# Shaping a nanobody against VacJ

We began with a nanobody of 114 residues that had no clearly defined place on its target, the bacterial protein VacJ. Every structure and binding outcome here was computed, and none was measured.

The target: MKTINRTAITIIPKQPYTDWADSFNDVKVYYKEAVTTILIPDKYDEFNCEKFIKKTYKQIFEKELESWMADPDVWPKKRDYQMFKKWFDVLCSDMTWDYGDGDIEHDEE

The starting nanobody: QVQLVETGGGLVQPGGSLRLSCTASGFTFSLYLMTWYRQAPGKQRELVAVIRANGGGGNYTDSVRGRFTISRDNTKNMVYLQMNSLKPEDTAVYYCNVNLSSSWGQGTQVTVSS

Predicted structure:
């Protein structure tokens, strides 16, 4: 196992996000497994990662919405920082360990 | 117009496995979440699993969690349901659907019997 030169943060859905996602189904679905982990530069730590979030929340918000429904016409129209904080909690990790074998690779789209 | 074609059903013994496939057309598949439902005779259609538009993470009803896996291939416009450790109560017609359509395919029959 190895540390990496990244800090992991977890984007945790709150009720407004899950209500929005449920609006596309006839039945409520449990979303505990639908959390997203984002790797950010390791100059950010668990005490200052909000600086990164304030800069990038629009992109983060859009990626969370896009993961469920990629048609922007169905997204909430006003996606400001106050709404982002109501829709998500952000957990900044103290430590990130790589338990994988070999190098981290990026998928091609 | 939305078309959904389910395949892969069959007769299987308890503890067995099946892989269901759904071919989707008539809409931009990669923009929308996809869902598997099932309906046993005389019962209401019930949700089985849902998968995000980007293919990340599946959500499942409690009765299938840990046994079934939903997946998708956005390059082929296909969604899949891998069903392991099948039980007689999984016997049903299985349907895929997109949340923007009231259209349903014919479904595929899964029968779990000794």
């Amino acid at each position: 196992m190895k540390t990496i030169n990244r800090t992991a943060i977890t984007i945790i859905p709150k009720q407004p996000y899950t209500d929005w996602a449920d609006s596309f189904n006839d039945v409520k679905v449990y979303y505990k497994e639908a959390v997203t982990t984002i790797l950010i530069p390791d100059k950010y730590d668990e005490f200052n990662c909000e600086k990164f979030i304030k800069k990038t929340y629009k992109q983060i918000f859009e990626k969370e919405l896009e993961s469920w429904m990629a048609d922007p016409d169905v997204w909430p129209k006003k996606r400001d920082y106050q709404m982002f904080k109501k829709w998500f909690d952000v957990l900044c990790s103290d430590m990130t360990w790589d338990y994988g074998d070999g190098d981290i690779e990026h998928d091609e789209e | 117009q939305v078309q959904l074609v389910e395949t892969g059903g069959g007769l299987v013994q308890p503890g067995g496995s099946l892989r269901l496939s759904c071919t989707a057309s008539g809409f931009t598949f990669s923009l929308y979440l996809m869902t598997w439902y099932r309906q046993a005779p005389g019962k209401q259609r019930e949700l089985v699993a849902v998968i995000r538009a980007n293919g990340g993470g599946g959500n499942y009803t409690d009765s299938v969690r840990g046994r079934f896996t939903i997946s998708r291939d956005n390059t082929k416009n296909m969604v899949y349901l891998q069903m392991n450790s099948l039980k007689p109560e999984d016997t049903a017609v299985y349907y895929c659907n997109v949340n923007l359509s009231s259209s349903w395919g014919q479904g595929t029959q899964v029968t779990v019997s000794s």

Numbering runs sequentially along each chain, without an antibody scheme. Each trial mutated the incumbent, the best design so far. Residues belong to the nanobody unless I assign them to the target.

## Trial 1: A53->S/N54->G

The A53->S/N54->G variant, altered in CDR2, was predicted to bind about as well as the start. Neither had a reliable pose from which to read contacts, and the start remained the incumbent.

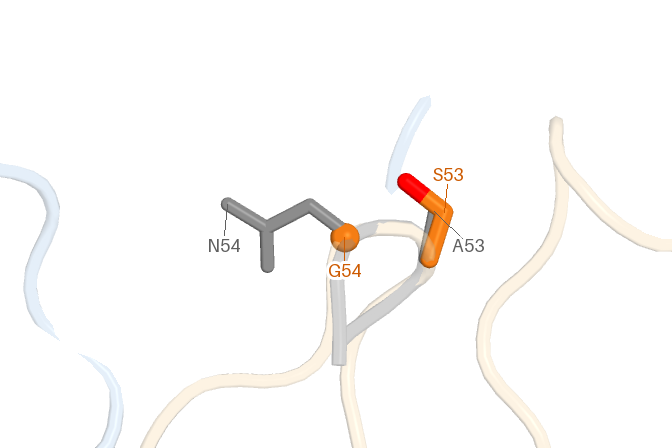
A53->S/N54->G, with the old binder laid onto the new pose, old side chains gray, new ones orange, and target residues, otherwise blue, too distant to draw. Each close-up shows one of several predicted models, with close polar atoms joined by dashes; the discussion ignores those that don't recur across predictions.

## Trial 2: L33->Y

Adding L33->Y to CDR1 made little difference to predicted binding. The nanobody's placement was still uncertain, and the mutation was dropped.

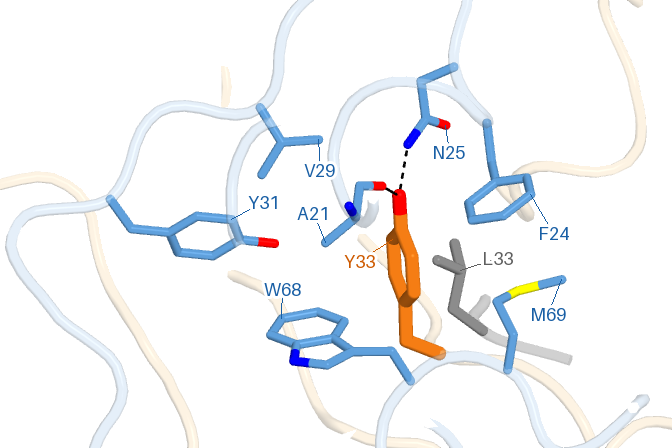
L33->Y near target F24, V29, W68 and M69.

## Trial 3: L31->F/G56->R

With L31->F/G56->R, modelled engagement of the target intensified. Now we had a credible pose: F31 in CDR1 rested against target A70, their backbones hydrogen-bonded. R56 in CDR2 found no lasting partner. Both mutations were kept, though this trial could not separate their effects.

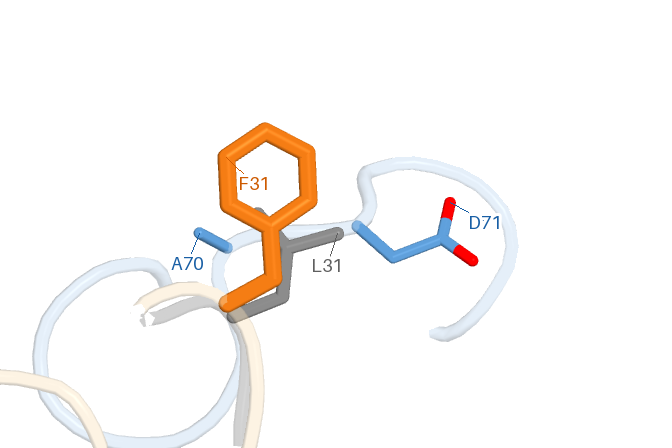
L31->F beside target A70 and D71.

## Trial 4: F31->L

With the reversion F31->L, the complex was expected to be about as stable as before. Leucine preserved both the packing and the backbone bond with target A70, so the ring seemed dispensable. That pointed to R56 as the source of the previous gain, although its contacts offered no explanation. The incumbent retained F31.

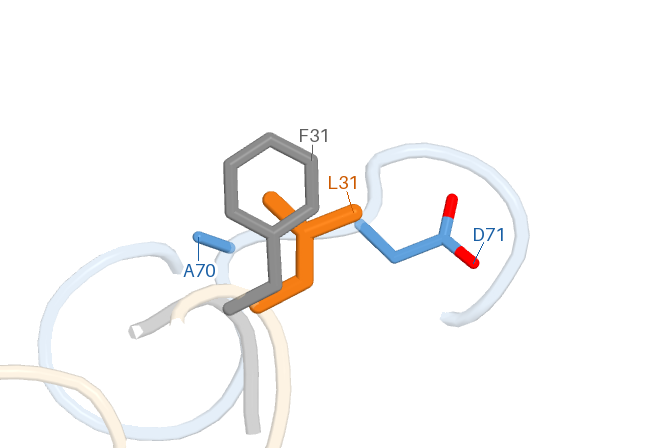
F31->L beside target A70 and D71.

## Trial 5: G57->L

The G57->L variant was predicted to be a far stronger binder, and it became the incumbent. Neither residue at this CDR2 position touched the target consistently. Elsewhere, Y32 gained packing and a hydrogen bond with target D71, and N59 replaced R65 against target Y30. Leucine may have acted indirectly, by restricting a flexible loop.

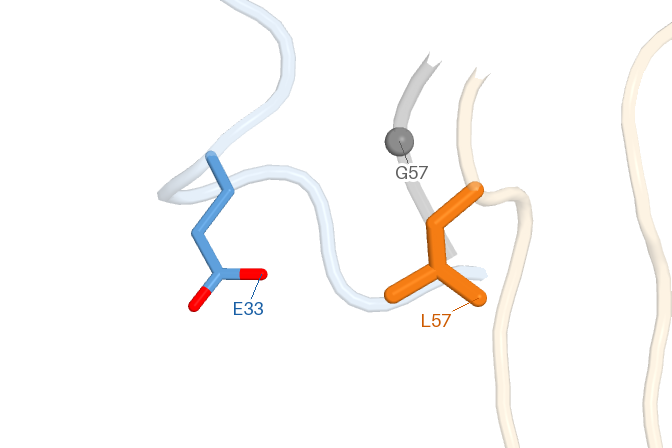
G57->L near target E33.

## Trial 6: L33->Y/N54->D

Adding L33->Y/N54->D tightened predicted binding. Y33 kept leucine's contacts with target F24 and M69 and its backbone bond to target W68, while the larger side chain also packed against target V29 and W68. D54 kept asparagine's packing and backbone bond with target S67 and added another hydrogen bond there, fitting for a carboxylate.

Framework Y37 gained a hydrogen bond to target N25 as L47 left that residue, and V50 met target V29. Both mutations went forward, with the credit belonging to the pair.

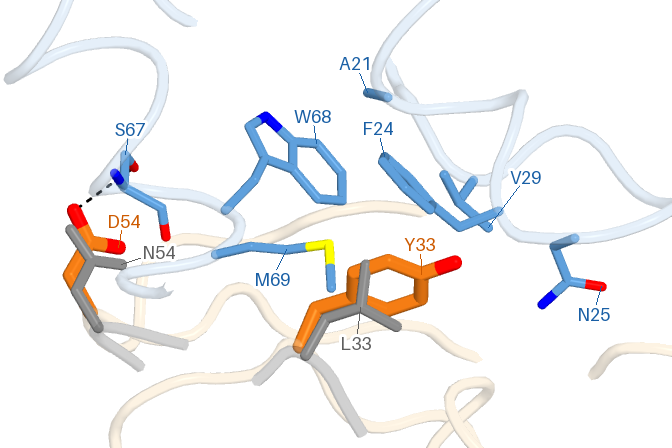
L33->Y/N54->D with target F24, V29, S67, W68 and M69.

## Trial 7: Y33->V/G58->M

Computed engagement by the Y33->V/G58->M variant waned sharply. Valine still touched target W68 and M69 but lost target F24, V29 and the backbone bond. In CDR2, M58 lacked glycine's backbone bond to target Y31. Hydrogen bonds to target N25 and T36 also vanished, despite new packing elsewhere. Either mutation could have been responsible, and neither was kept.

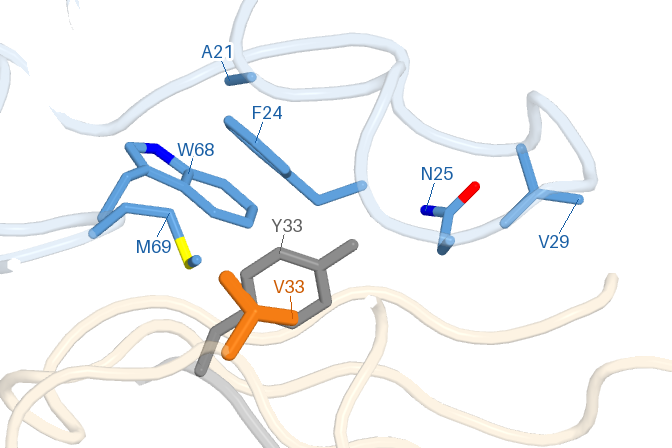
Y33->V among target F24, V29, W68 and M69.

## Trial 8: Y33->K

With Y33->K, the complex was expected to be less stable. Lysine retained most of tyrosine's contacts and even hydrogen-bonded to target N25 and the backbone of target A21. But positions 33 and 50 both lost target V29, which L47 picked up, and Y37 lost its bond to target N25. This largely hydrophobic patch probably suited a broad ring better than a charged chain. Y33 stayed.

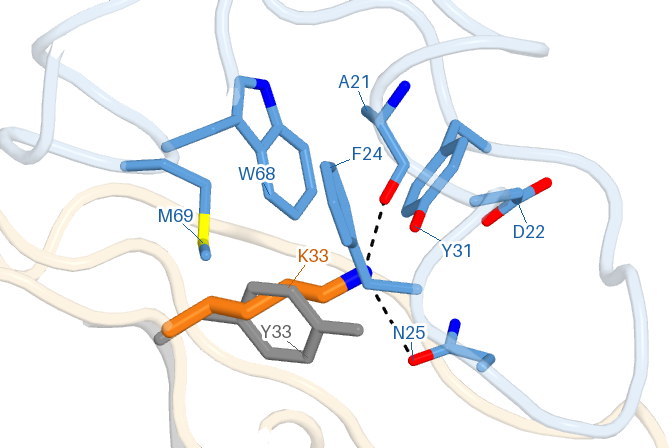
Y33->K among target A21, F24, N25, W68 and M69.

## Trial 9: G58->S

The G58->S variant was a far weaker binder in the prediction and was set aside. Even this small side chain cost the backbone bond to target Y31, with nothing in return. Perhaps the loop needed glycine's compactness or its unusual backbone angles.

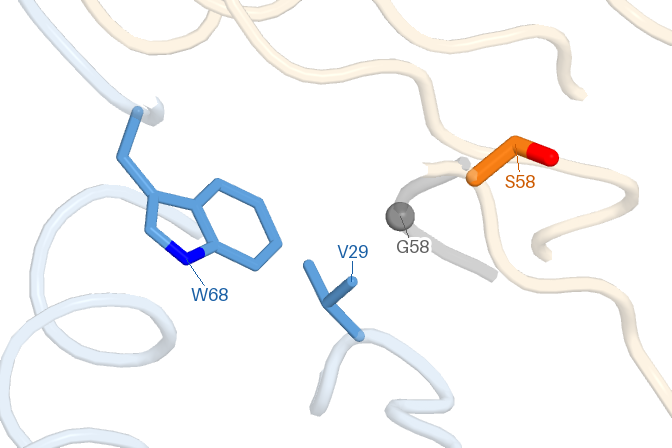
G58->S near target V29 and W68.

## Trial 10: V50->P

Introducing V50->P weakened predicted binding. Proline still lay against target V29, as valine had, but N59 lost its contact with that residue. Proline's constrained backbone may have distorted CDR2, and valine was retained.

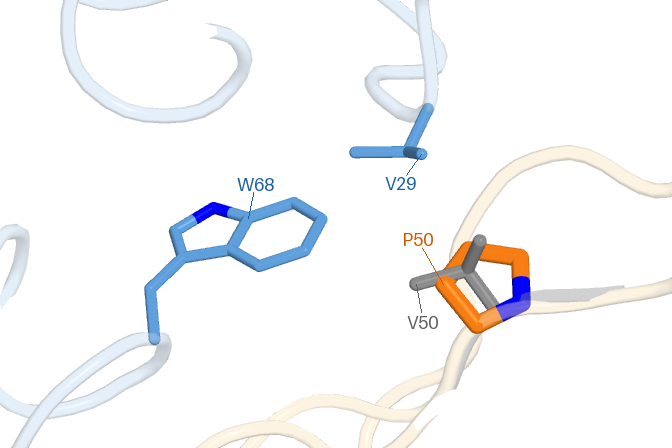
V50->P beside target V29 and W68.

## Trial 11: G58->N

With G58->N, modelled engagement fell steeply. N58 and V50 both gained packing against target W68, yet the backbone bond to target Y31 disappeared again. Every replacement of this glycine had broken that bond, suggesting that backbone fit mattered more than added contact. The incumbent stood.

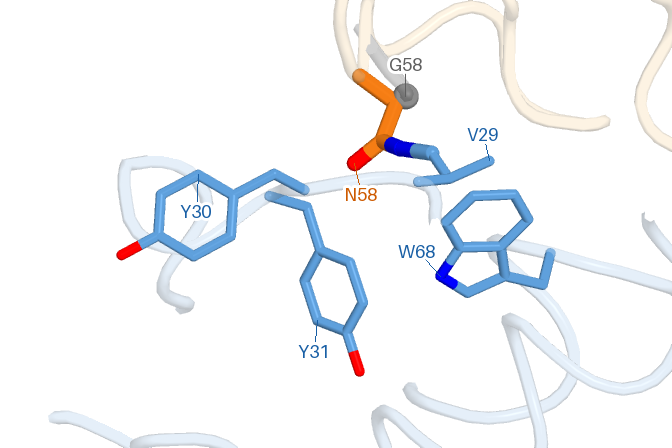
G58->N with target V29, Y30, Y31 and W68.

## Trial 12: A53->H/L100->F

With A53->H/L100->F, the complex was expected to be far less stable. Previously, A53 had shared a backbone bond with target S67, and L100 in CDR3 had grazed target M69. The variant could no longer be placed reliably and was discarded. Either ring might have crowded the interface, but we had no dependable contacts to tell us.

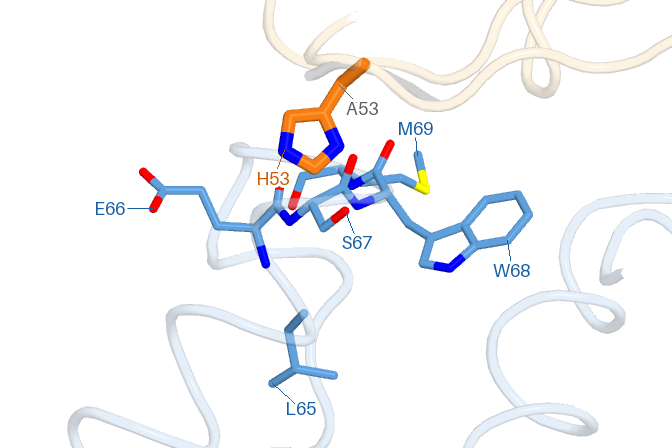
A53->H, laid onto the earlier design's pose, near target E66, S67 and W68.

## Trial 13: D54->H

The D54->H variant was predicted to bind far more weakly. Histidine gave up all of aspartate's interactions with target S67 and merely brushed target E109. The nanobody shifted, making some new contacts but losing the bonds from F31 to target A70 and Y32 to target D71. A compact hydrogen-bond acceptor apparently fitted here better than a ring, and D54 remained.

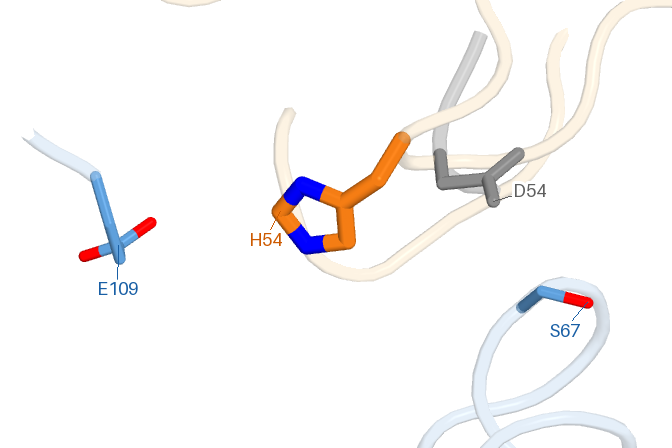
D54->H with target S67 and E109.

## Trial 14: N99->M

Adding N99->M to CDR3 made predicted binding tighter. Asparagine had touched target F24; methionine reached both that residue and target M69, while V50 gained contact with target W68. A longer, nonpolar side chain plausibly matched this greasy surface better. The variant became the incumbent.

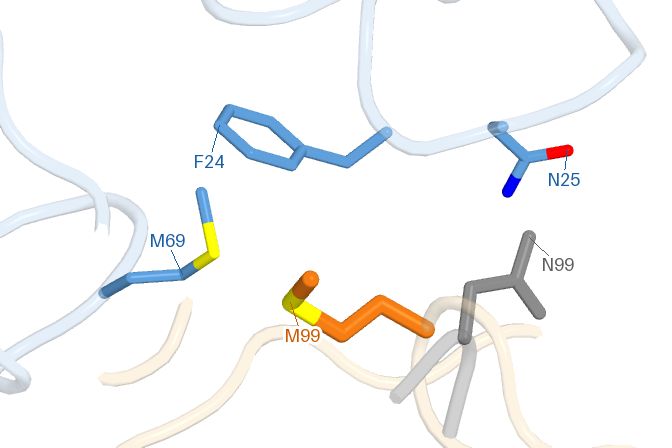
N99->M beside target F24, N25 and M69.

## Trial 15: F31->L/D54->G

Computed engagement dropped greatly with F31->L/D54->G. L31 lost the backbone bond to target A70 and only skimmed target E66 and A70, while G54 let go of target S67. The pose moved, breaking bonds from A53 to target W68 and from R56 to target V35 and T36. Because F31->L alone had been tolerated, albeit in an earlier incumbent, losing aspartate was the likelier cause. Neither mutation was kept.

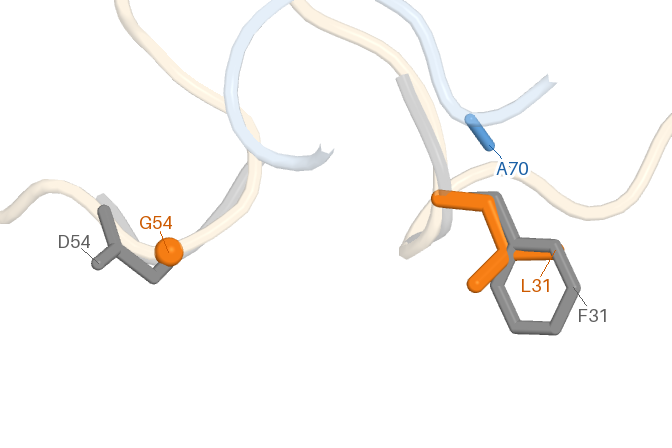
F31->L/D54->G, with the old binder laid onto the new pose and target A70 drawn.

## Trial 16: R52->N

With R52->N in CDR2, the complex was expected to be much less stable. Asparagine preserved a hydrogen bond to target S67 and contact with target W68, but no longer packed against the serine. R56 lost its bonds to target V35 and T36, although L57 reached target A34. Arginine's length may have helped brace the loop, and it stayed.

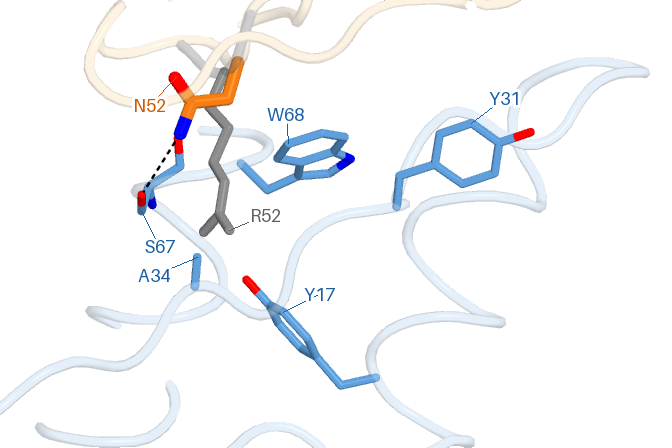
R52->N among target Y17, Y31, A34, S67 and W68.

## The design and its interface

The best design came from trial 14. It carried L31->F/L33->Y/N54->D/G56->R/G57->L/N99->M and was predicted to bind far better than the start, with a well-defined interface.

Its sequence: QVQLVETGGGLVQPGGSLRLSCTASGFTFSFYYMTWYRQAPGKQRELVAVIRADGRLGNYTDSVRGRFTISRDNTKNMVYLQMNSLKPEDTAVYYCNVMLSSSWGQGTQVTVSS

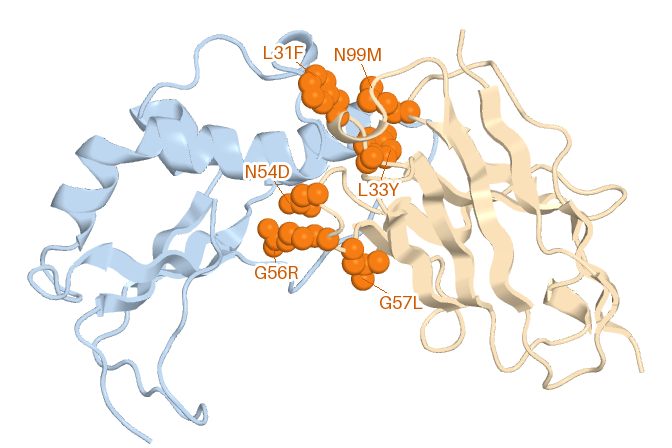
The whole final complex, with the target pale blue, the binder pale orange, and side chains that differ from the start as orange spheres.

So what did VacJ want from a binder? The predictions favored backbone pairing with target S67, W68 and A70, supplied by positions 31, 33, 53 and 54. They also favored covering the target's hydrophobic F24, W68 and M69 with an aromatic residue at 33 and a flexible nonpolar one at 99. Around that core, hydrogen bonds joined Y32 to target D71, Y37 to target N25, R56 to target V35 and T36, and N59 to target Y30.

In CDR2, the predictions preferred valine at 50, a long arginine at 52, a compact aspartate at 54, leucine over glycine at 57, and glycine at 58. Position 31 accepted leucine or phenylalanine when changed alone. The changes to avoid were lysine at 33, proline at 50, asparagine at 52, histidine or probably glycine at 54, rings at 53 and 100 together, and every side chain tried at 58.